# Shaping a nanobody against CyaY

The starting design is a nanobody that lays its three binding loops (CDRs) and part of its framework across the β-sheet of CyaY, an iron-sulfur cluster assembly protein from Paraferrimonas. All structures and binding effects here come from computation rather than measurement.

Target: MTDSEFHQVADDFMNRVEHAIDSNELDIDVDRSGNVMTLEFDDGGQLVLNKQEPLHELWLASKLGASHYQYRGDNKDWFDERNQITLDVVLIDMVDKLSGEALDLS

Starting nanobody: QVKLEESGGGLVQAGGSLRLSCAASGRTFDILEMGWFRQTPGKERELVAAIQWNDGSTHYADSVKGRFTISRDNAKSTVYLQMNSLKPEDTAVYYCAALLWPKPGSYWGPGTQVTVSS

The predicted pose of the binder on its target:
Amino acid sequence: MTDSEFHQVADDFMNRVEHAIDSNELDIDVDRSGNVMTLEFDDGGQLVLNKQEPLHELWLASKLGASHYQYRGDNKDWFDERNQITLDVVLIDMVDKLSGEALDLS
Amino acid sequence: QVKLEESGGGLVQAGGSLRLSCAASGRTFDILEMGWFRQTPGKERELVAAIQWNDGSTHYADSVKGRFTISRDNAKSTVYLQMNSLKPEDTAVYYCAALLWPKPGSYWGPGTQVTVSS
């Protein structure tokens, strides 16, 4: 995977998340700056998605820690090898827990 | 800003041990996670081990589980990688990295060479 390909698939994912929040009018403030996307919830909770170009990974961070996701071209998804789970599933779960909102990434 | 400096690399025989250190300086109180990564020429850089700064929980690549141990010294803002039972395939440049919170940016050290001879 080239750096250009990485940025394309990473930006596509971030665009999907932002679009899902906007189109469903979820009560989540979205900020994007460079390689970083921040989701801020009503109670002040935050999720941060960060592009890691040297690794071609996305890193999801919260005050509790970070998890790392590699792109799988065949699945067209972002996968956490440590926890054997996709970024979609983790984001949907965390948005539900932090806000009670249903994030639809389909 | 955070500056990272690795040390402890070198030449070692297979079965031997090395201990890498990575000292962080600058705005180190914002560190969320630090880790060790390695790279051989022509390959993508890969995770070796990481440690979460808040609770000390660790994660290892399968290839190094049971042989390598990551640890930290919060007072010195330093992370360590104890490498035991070294194999020739562990030969690489080892890089230290830090992820900061809540304003994330990745910071990388210049790398240290580890060479394991058979």

Numbering runs sequentially along each chain and follows no antibody scheme. In the binder's CDR1, Glu33 hydrogen-bonds to target His68, while CDR2 reaches target Arg82 and the backbone around Ala66. In CDR3, Leu99 rests on target Trp59, and Trp101 covers a patch formed by target Gln46, Val48, Ala61, Ser62 and Lys63. Framework residues Phe37, Arg45 and Trp108 gather around target Leu55.

## CDR1 and target His68

What does p.Glu33Arg + p.Thr58Gly, spanning CDR1 and CDR2, do? The variant is predicted to bind worse and has no reliable placement on CyaY. Arginine reverses the charge facing target His68, while glycine removes a side chain that only grazed target Arg82. Their effects cannot be separated here.

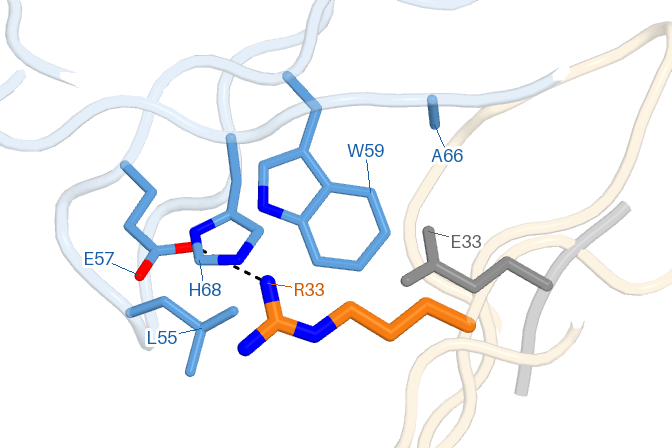
The p.Glu33Arg substitution near target Trp59, Ala66 and His68, with the old side chain gray, the new one orange and target residues blue. Dashes in these pictures mark polar contacts in a single prediction; some don't hold up in repeat predictions, and the text doesn't count them.

How does the uncharged p.Glu33Ile fare alone? It too is predicted to bind worse than the start, with its position uncertain. Isoleucine's side chain cannot hydrogen-bond to target His68, a plausible cost.

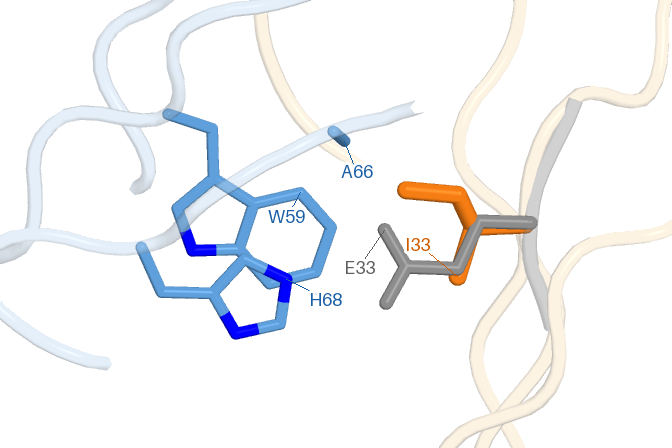
The p.Glu33Ile substitution, overlaid on the earlier pose, near target Trp59, Ala66 and His68.

## CDR3 across the sheet

What about p.Lys103Phe, trading a charge for a ring in CDR3? It is predicted to bind better and becomes the current lead. Neither side chain touches the target consistently, so direct contact does not explain the gain. Elsewhere, binder Leu99 picks up target Ala66, binder Gln52 loses its hydrogen bond to that residue's backbone, and binder Trp108 leaves target Pro54.

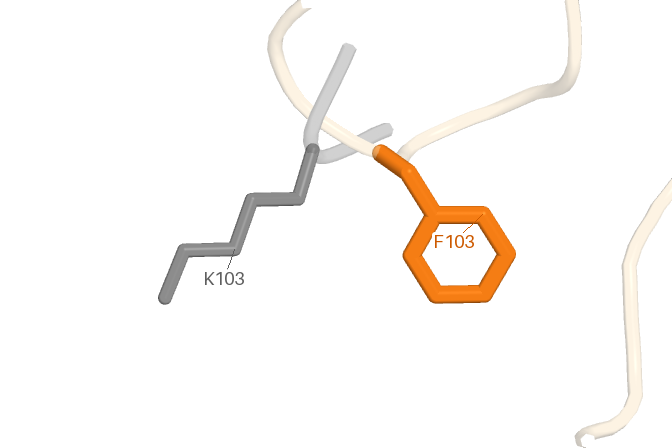
A close-up of p.Lys103Phe, with no target residue near enough to draw.

What happens when p.Leu99Ile + p.Trp101Ile puts two isoleucines in this loop? Predicted binding is far better, and both join the current lead. Ile99 keeps target Trp59 and Ala66 but gives up Ala61, and Ile101 retains only target Lys63 from tryptophan's broad patch. Binder Phe103 now reaches target Val48 and binder Trp108 meets target Trp59, although binder Leu32 eases off target Gly65.

Shrinking residue 101 may let Phe103 settle onto the sheet, but neither substitution was tried alone. A residue can lose contacts while the interface as a whole improves.

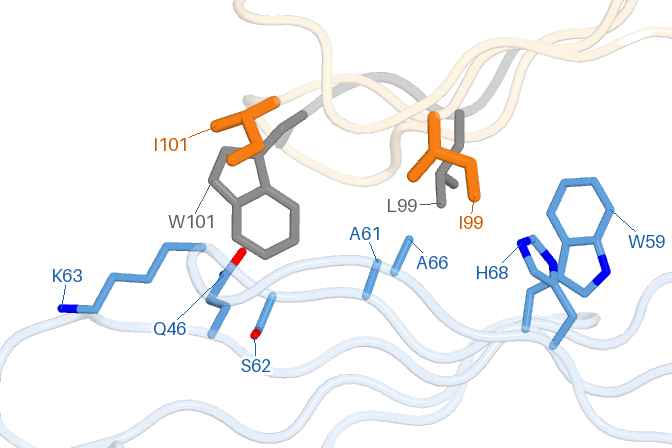
The p.Leu99Ile + p.Trp101Ile pair beside target Trp59, Ala61, Lys63 and Ala66.

## Around target His68 and Arg82

How does p.Glu33Asp + p.Ile101Gln, which keeps the CDR1 acid, compare? It is predicted to bind far worse, without a dependable bound arrangement. In the current lead, Glu33 lies against target His68, hydrogen-bonds to it and forms a salt bridge with target Arg82. Aspartate may be too short to serve both, though replacing the isoleucine against target Lys63 with polar glutamine could also matter.

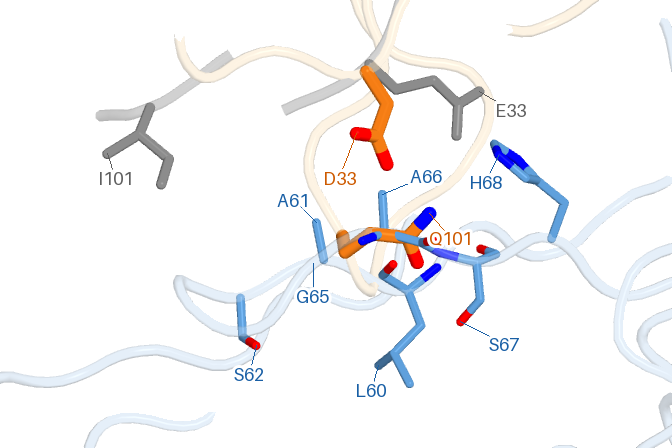
The p.Glu33Asp + p.Ile101Gln pair, overlaid on the earlier pose, near target Ala61, Ser62 and His68.

What follows from p.His59Arg in CDR2? Modelled binding is far worse, and the docking becomes uncertain. Binder His59 rested against target Arg82, so an arginine here probably brings two positive charges too close.

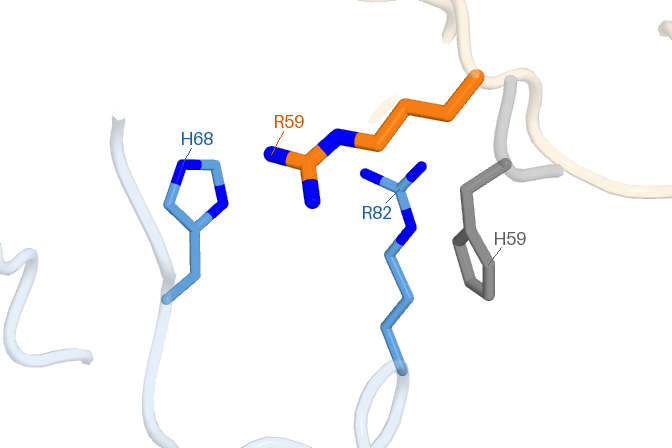
The p.His59Arg substitution beside target His68 and Arg82.

Can a side chain of similar bulk stand in for glutamate, as in p.Glu33Leu? This variant is predicted to bind far worse and finds no convincing fit. Leucine offers neither the hydrogen bond to target His68 nor the salt bridge to target Arg82. As a lone substitution, it suggests that filling the space is not enough.

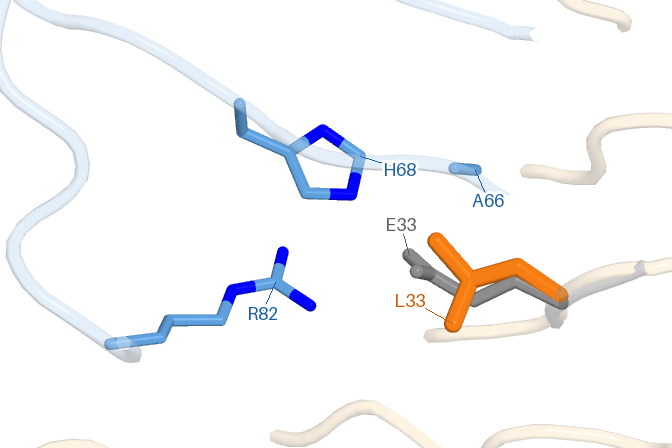
The p.Glu33Leu substitution, superimposed on the earlier pose, with target Ala66, His68 and Arg82.

And p.Glu33Ser + p.Ile101Phe, smaller in CDR1 and larger in CDR3? The prediction is far worse binding, with no trustworthy contacts to inspect. Serine is polar but lacks glutamate's reach and charge, while phenylalanine, replacing the isoleucine at target Lys63, might crowd binder Phe103.

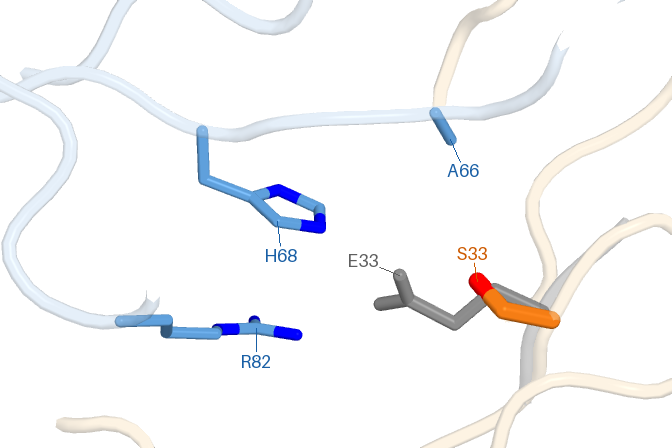
The p.Glu33Ser substitution, overlaid on the earlier pose, with target Ala66, His68 and Arg82.

What if p.Glu33Trp + p.His59Met makes this region more hydrophobic? The pair is predicted to bind far worse, leaving the complex poorly defined. Both original residues touched target Arg82, and neither replacement can balance its charge, which may contribute.

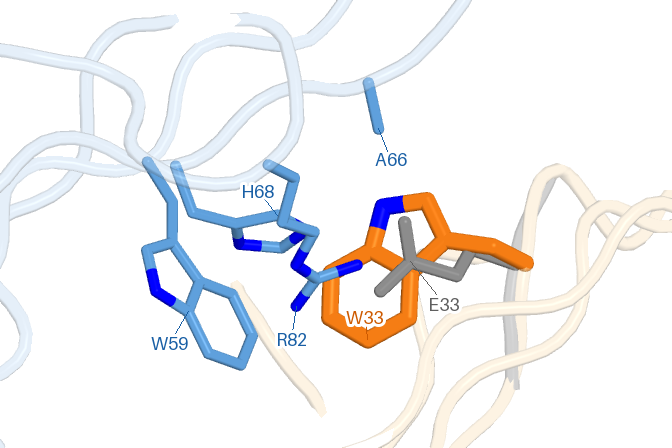
The p.Glu33Trp substitution, set onto the earlier pose, near target Trp59, His68 and Arg82.

## Around target Trp59 and Ala66

How do aromatic rings in CDR2 and CDR3 fare in p.Gln52Trp + p.Ile99Phe? Computed binding is far worse, with no secure placement. Binder Gln52 only brushed target Ala66 and Arg82, whereas Ile99 sat against target Trp59 and Ala66. Either ring may be too large for its site.

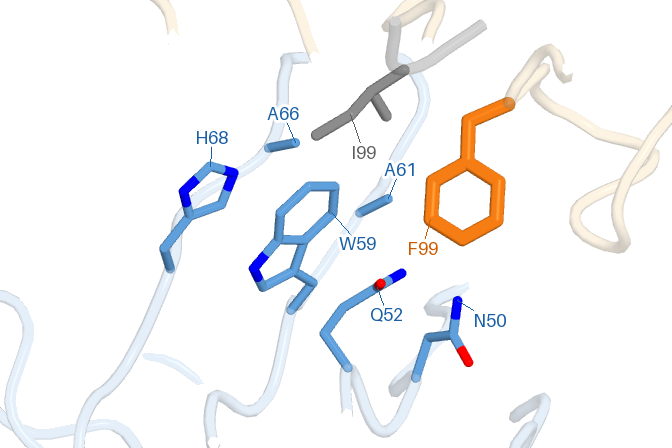
The p.Ile99Phe substitution among target Trp59, Ala61, Ala66 and His68.

Does moving a methyl branch in CDR1, p.Leu32Ile, matter? Yes, the variant is predicted to bind worse. Leucine only skimmed the surface, while isoleucine presses on target Lys63, Gly65 and Ala66. However, binder Ile99 loses target Ala66, so the new contacts may come at the expense of a more useful one.

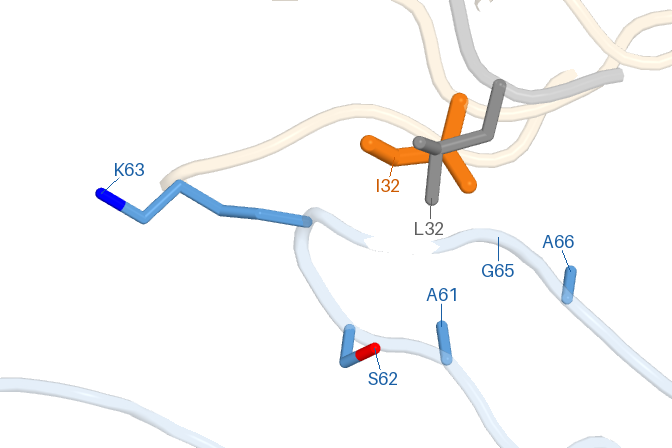
The p.Leu32Ile substitution beside target Lys63, Gly65 and Ala66.

What does p.Ile99Leu + p.Ser106Asp do within CDR3? It is predicted to bind far worse and cannot be positioned reliably. Both original residues lay against target Trp59. Leucine was accommodated at 99 in earlier designs, which casts suspicion on a charge beside the ring, but the altered branching could also contribute.

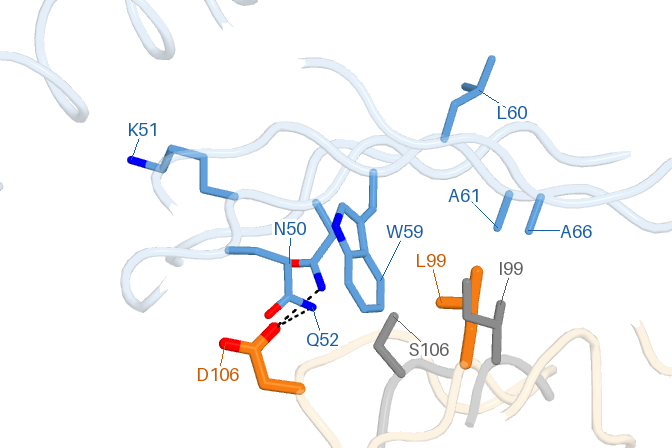
The p.Ile99Leu + p.Ser106Asp pair near target Asn50, Gln52, Trp59 and Ala66.

## The target's Val48 patch and the surrounding loops

What comes of swapping a CDR3 ring for an aliphatic chain with p.Phe103Leu? The variant is predicted to bind better and becomes the current lead. Leucine keeps target Val48, Ala61 and Ser62 while releasing Gln46. Binder Leu32 now meets target Gly65, and binder Pro104 meets target Val36, suggesting that a smaller hydrophobic group lets the loops seat more closely.

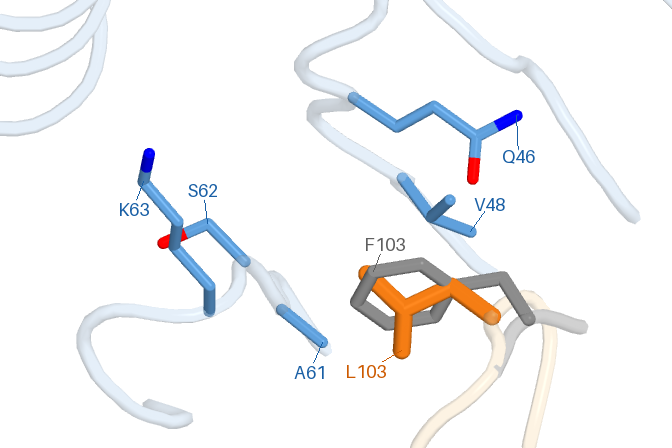
The p.Phe103Leu substitution with target Gln46, Val48, Ala61 and Ser62.

How does CDR1 respond to p.Leu32Tyr + p.Glu33Asn? Binding is predicted to be far worse, with the orientation unresolved. Tyrosine adds bulk where leucine touched target Gly65. Asparagine can hydrogen-bond, but it is shorter than glutamate and cannot form a salt bridge with target Arg82. Either could be responsible.

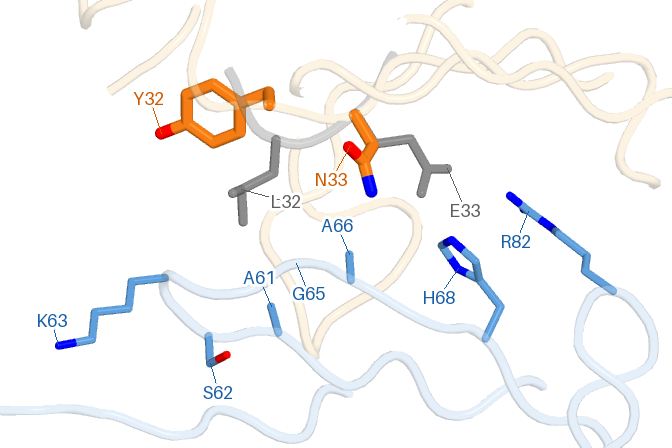
The p.Leu32Tyr + p.Glu33Asn pair, overlaid on the earlier pose, near target Gly65, His68 and Arg82.

What about p.Gln52Phe alone in CDR2? It is predicted to bind far worse, with no clear bound position. Binder Gln52 made only glancing contact with target Arg82, so lost contacts explain little. The site may lack room for a ring or prefer a polar group.

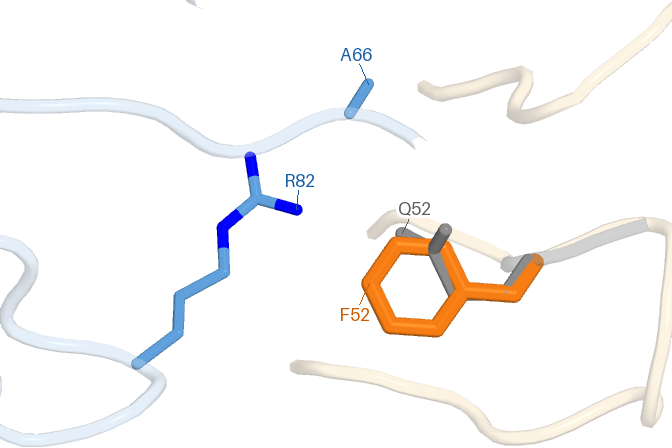
The p.Gln52Phe substitution, superimposed on the earlier pose, beside target Ala66 and Arg82.

Does the longer reach of p.Ser106Arg suit CDR3? Modelled binding is far worse, and no dependable complex emerges. Serine lightly touched target Asn50, Gln52 and Trp59. Together with the earlier aspartate variant, this suggests a preference for something small and neutral.

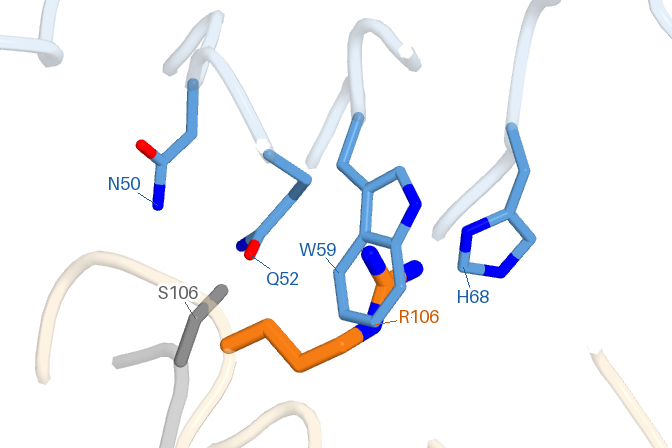
The p.Ser106Arg substitution, set onto the earlier pose, near target Asn50, Gln52 and Trp59.

What happens when p.Ile99Pro stiffens the base of CDR3? The variant is predicted to bind far worse, its placement in doubt. Proline removes a backbone hydrogen-bond donor and may distort the loop, besides replacing the side chain that fitted target Trp59 and Ala66.

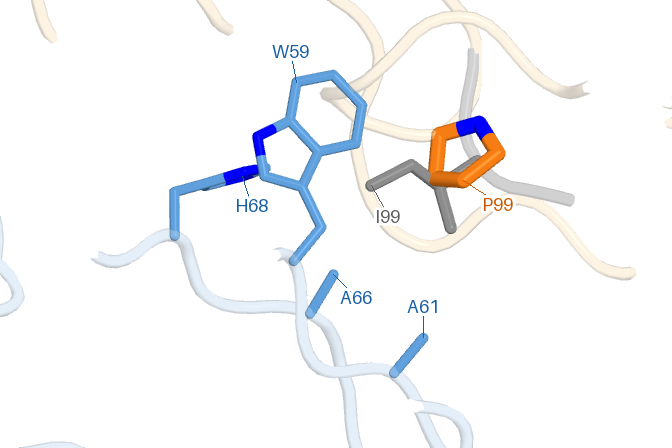
The p.Ile99Pro substitution, overlaid on the earlier pose, with target Trp59, Ala61 and Ala66.

Can bulk be shifted along CDR3 with p.Ile101Phe + p.Leu103Ser? The result is far worse predicted binding. Ile101 only grazed target Lys63, whereas Phe101 covers the whole patch once held by tryptophan. Ser103, though, gives up leucine's hold on target Val48, Ala61 and Ser62.

Elsewhere, binder Leu32 gains target Ala61, and binder Ser106 engages target Gln52 and Trp59. Packing is lost between binder Glu33 and target His68, and between binder Leu47 and target Arg82. Covering the patch from position 101 may therefore seat the nanobody less well than covering it from 103.

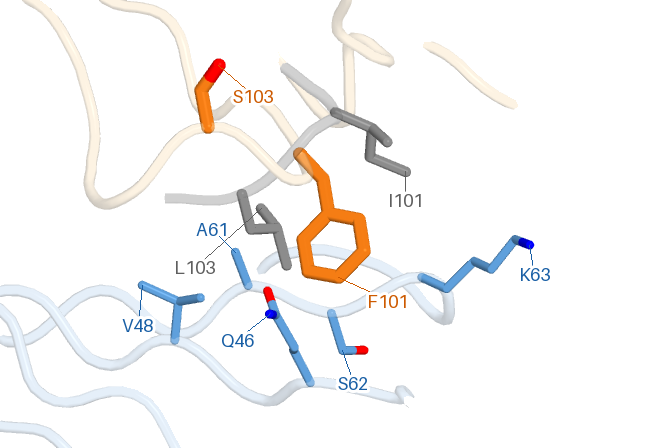
The p.Ile101Phe + p.Leu103Ser pair by target Val48, Ala61, Ser62 and Lys63.

How does p.Ala50Ser + p.Ile99Trp, in CDR2 and CDR3, compare? It is predicted to bind far worse and yields no credible docking. Binder Ala50 scarcely reached target Arg82. Tryptophan may overfill isoleucine's place against target Trp59 and Ala66, though its effect is not isolated.

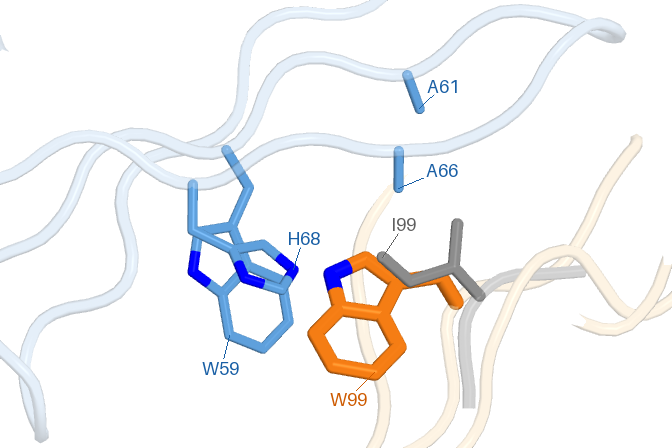
The p.Ile99Trp substitution among target Trp59, Ala61, Ala66 and His68.

## The whole interface

The best design carries p.Leu99Ile + p.Trp101Ile + p.Lys103Leu. It is predicted to bind far better than the start, with a confidently modelled interface.

Final nanobody: QVKLEESGGGLVQAGGSLRLSCAASGRTFDILEMGWFRQTPGKERELVAAIQWNDGSTHYADSVKGRFTISRDNAKSTVYLQMNSLKPEDTAVYYCAAILIPLPGSYWGPGTQVTVSS

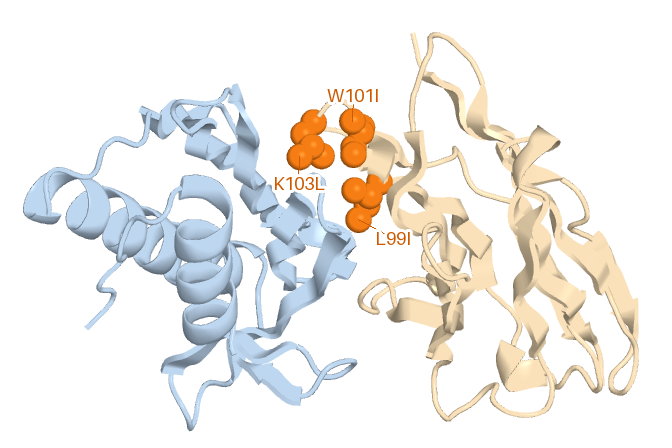
The final complex, with CyaY pale blue, the nanobody pale orange and side chains that differ from the start as orange spheres.

Against CyaY's sheet, the predictions favor medium-sized aliphatic side chains: binder Ile99 on target Trp59 and Ala66, and binder Leu103 on target Val48, Ala61 and Ser62, with a modest Ile101 alongside. At the polar edge they favor binder Glu33, whose length and charge suit target His68 and Arg82, with binder Leu47 and His59 also against that arginine. Framework residues Phe37, Glu44, Arg45 and Trp108 hold the region around target Leu55, although none was varied.

The predictions argue against replacing binder Glu33, placing a positive charge opposite target Arg82, or putting aromatic rings at binder positions 52, 99 or 101. They also disfavor proline at 99 and charge at 106. Some of this rests on paired substitutions, but overall the models favor side chains that let the loops fit together over those that gain the most contact individually.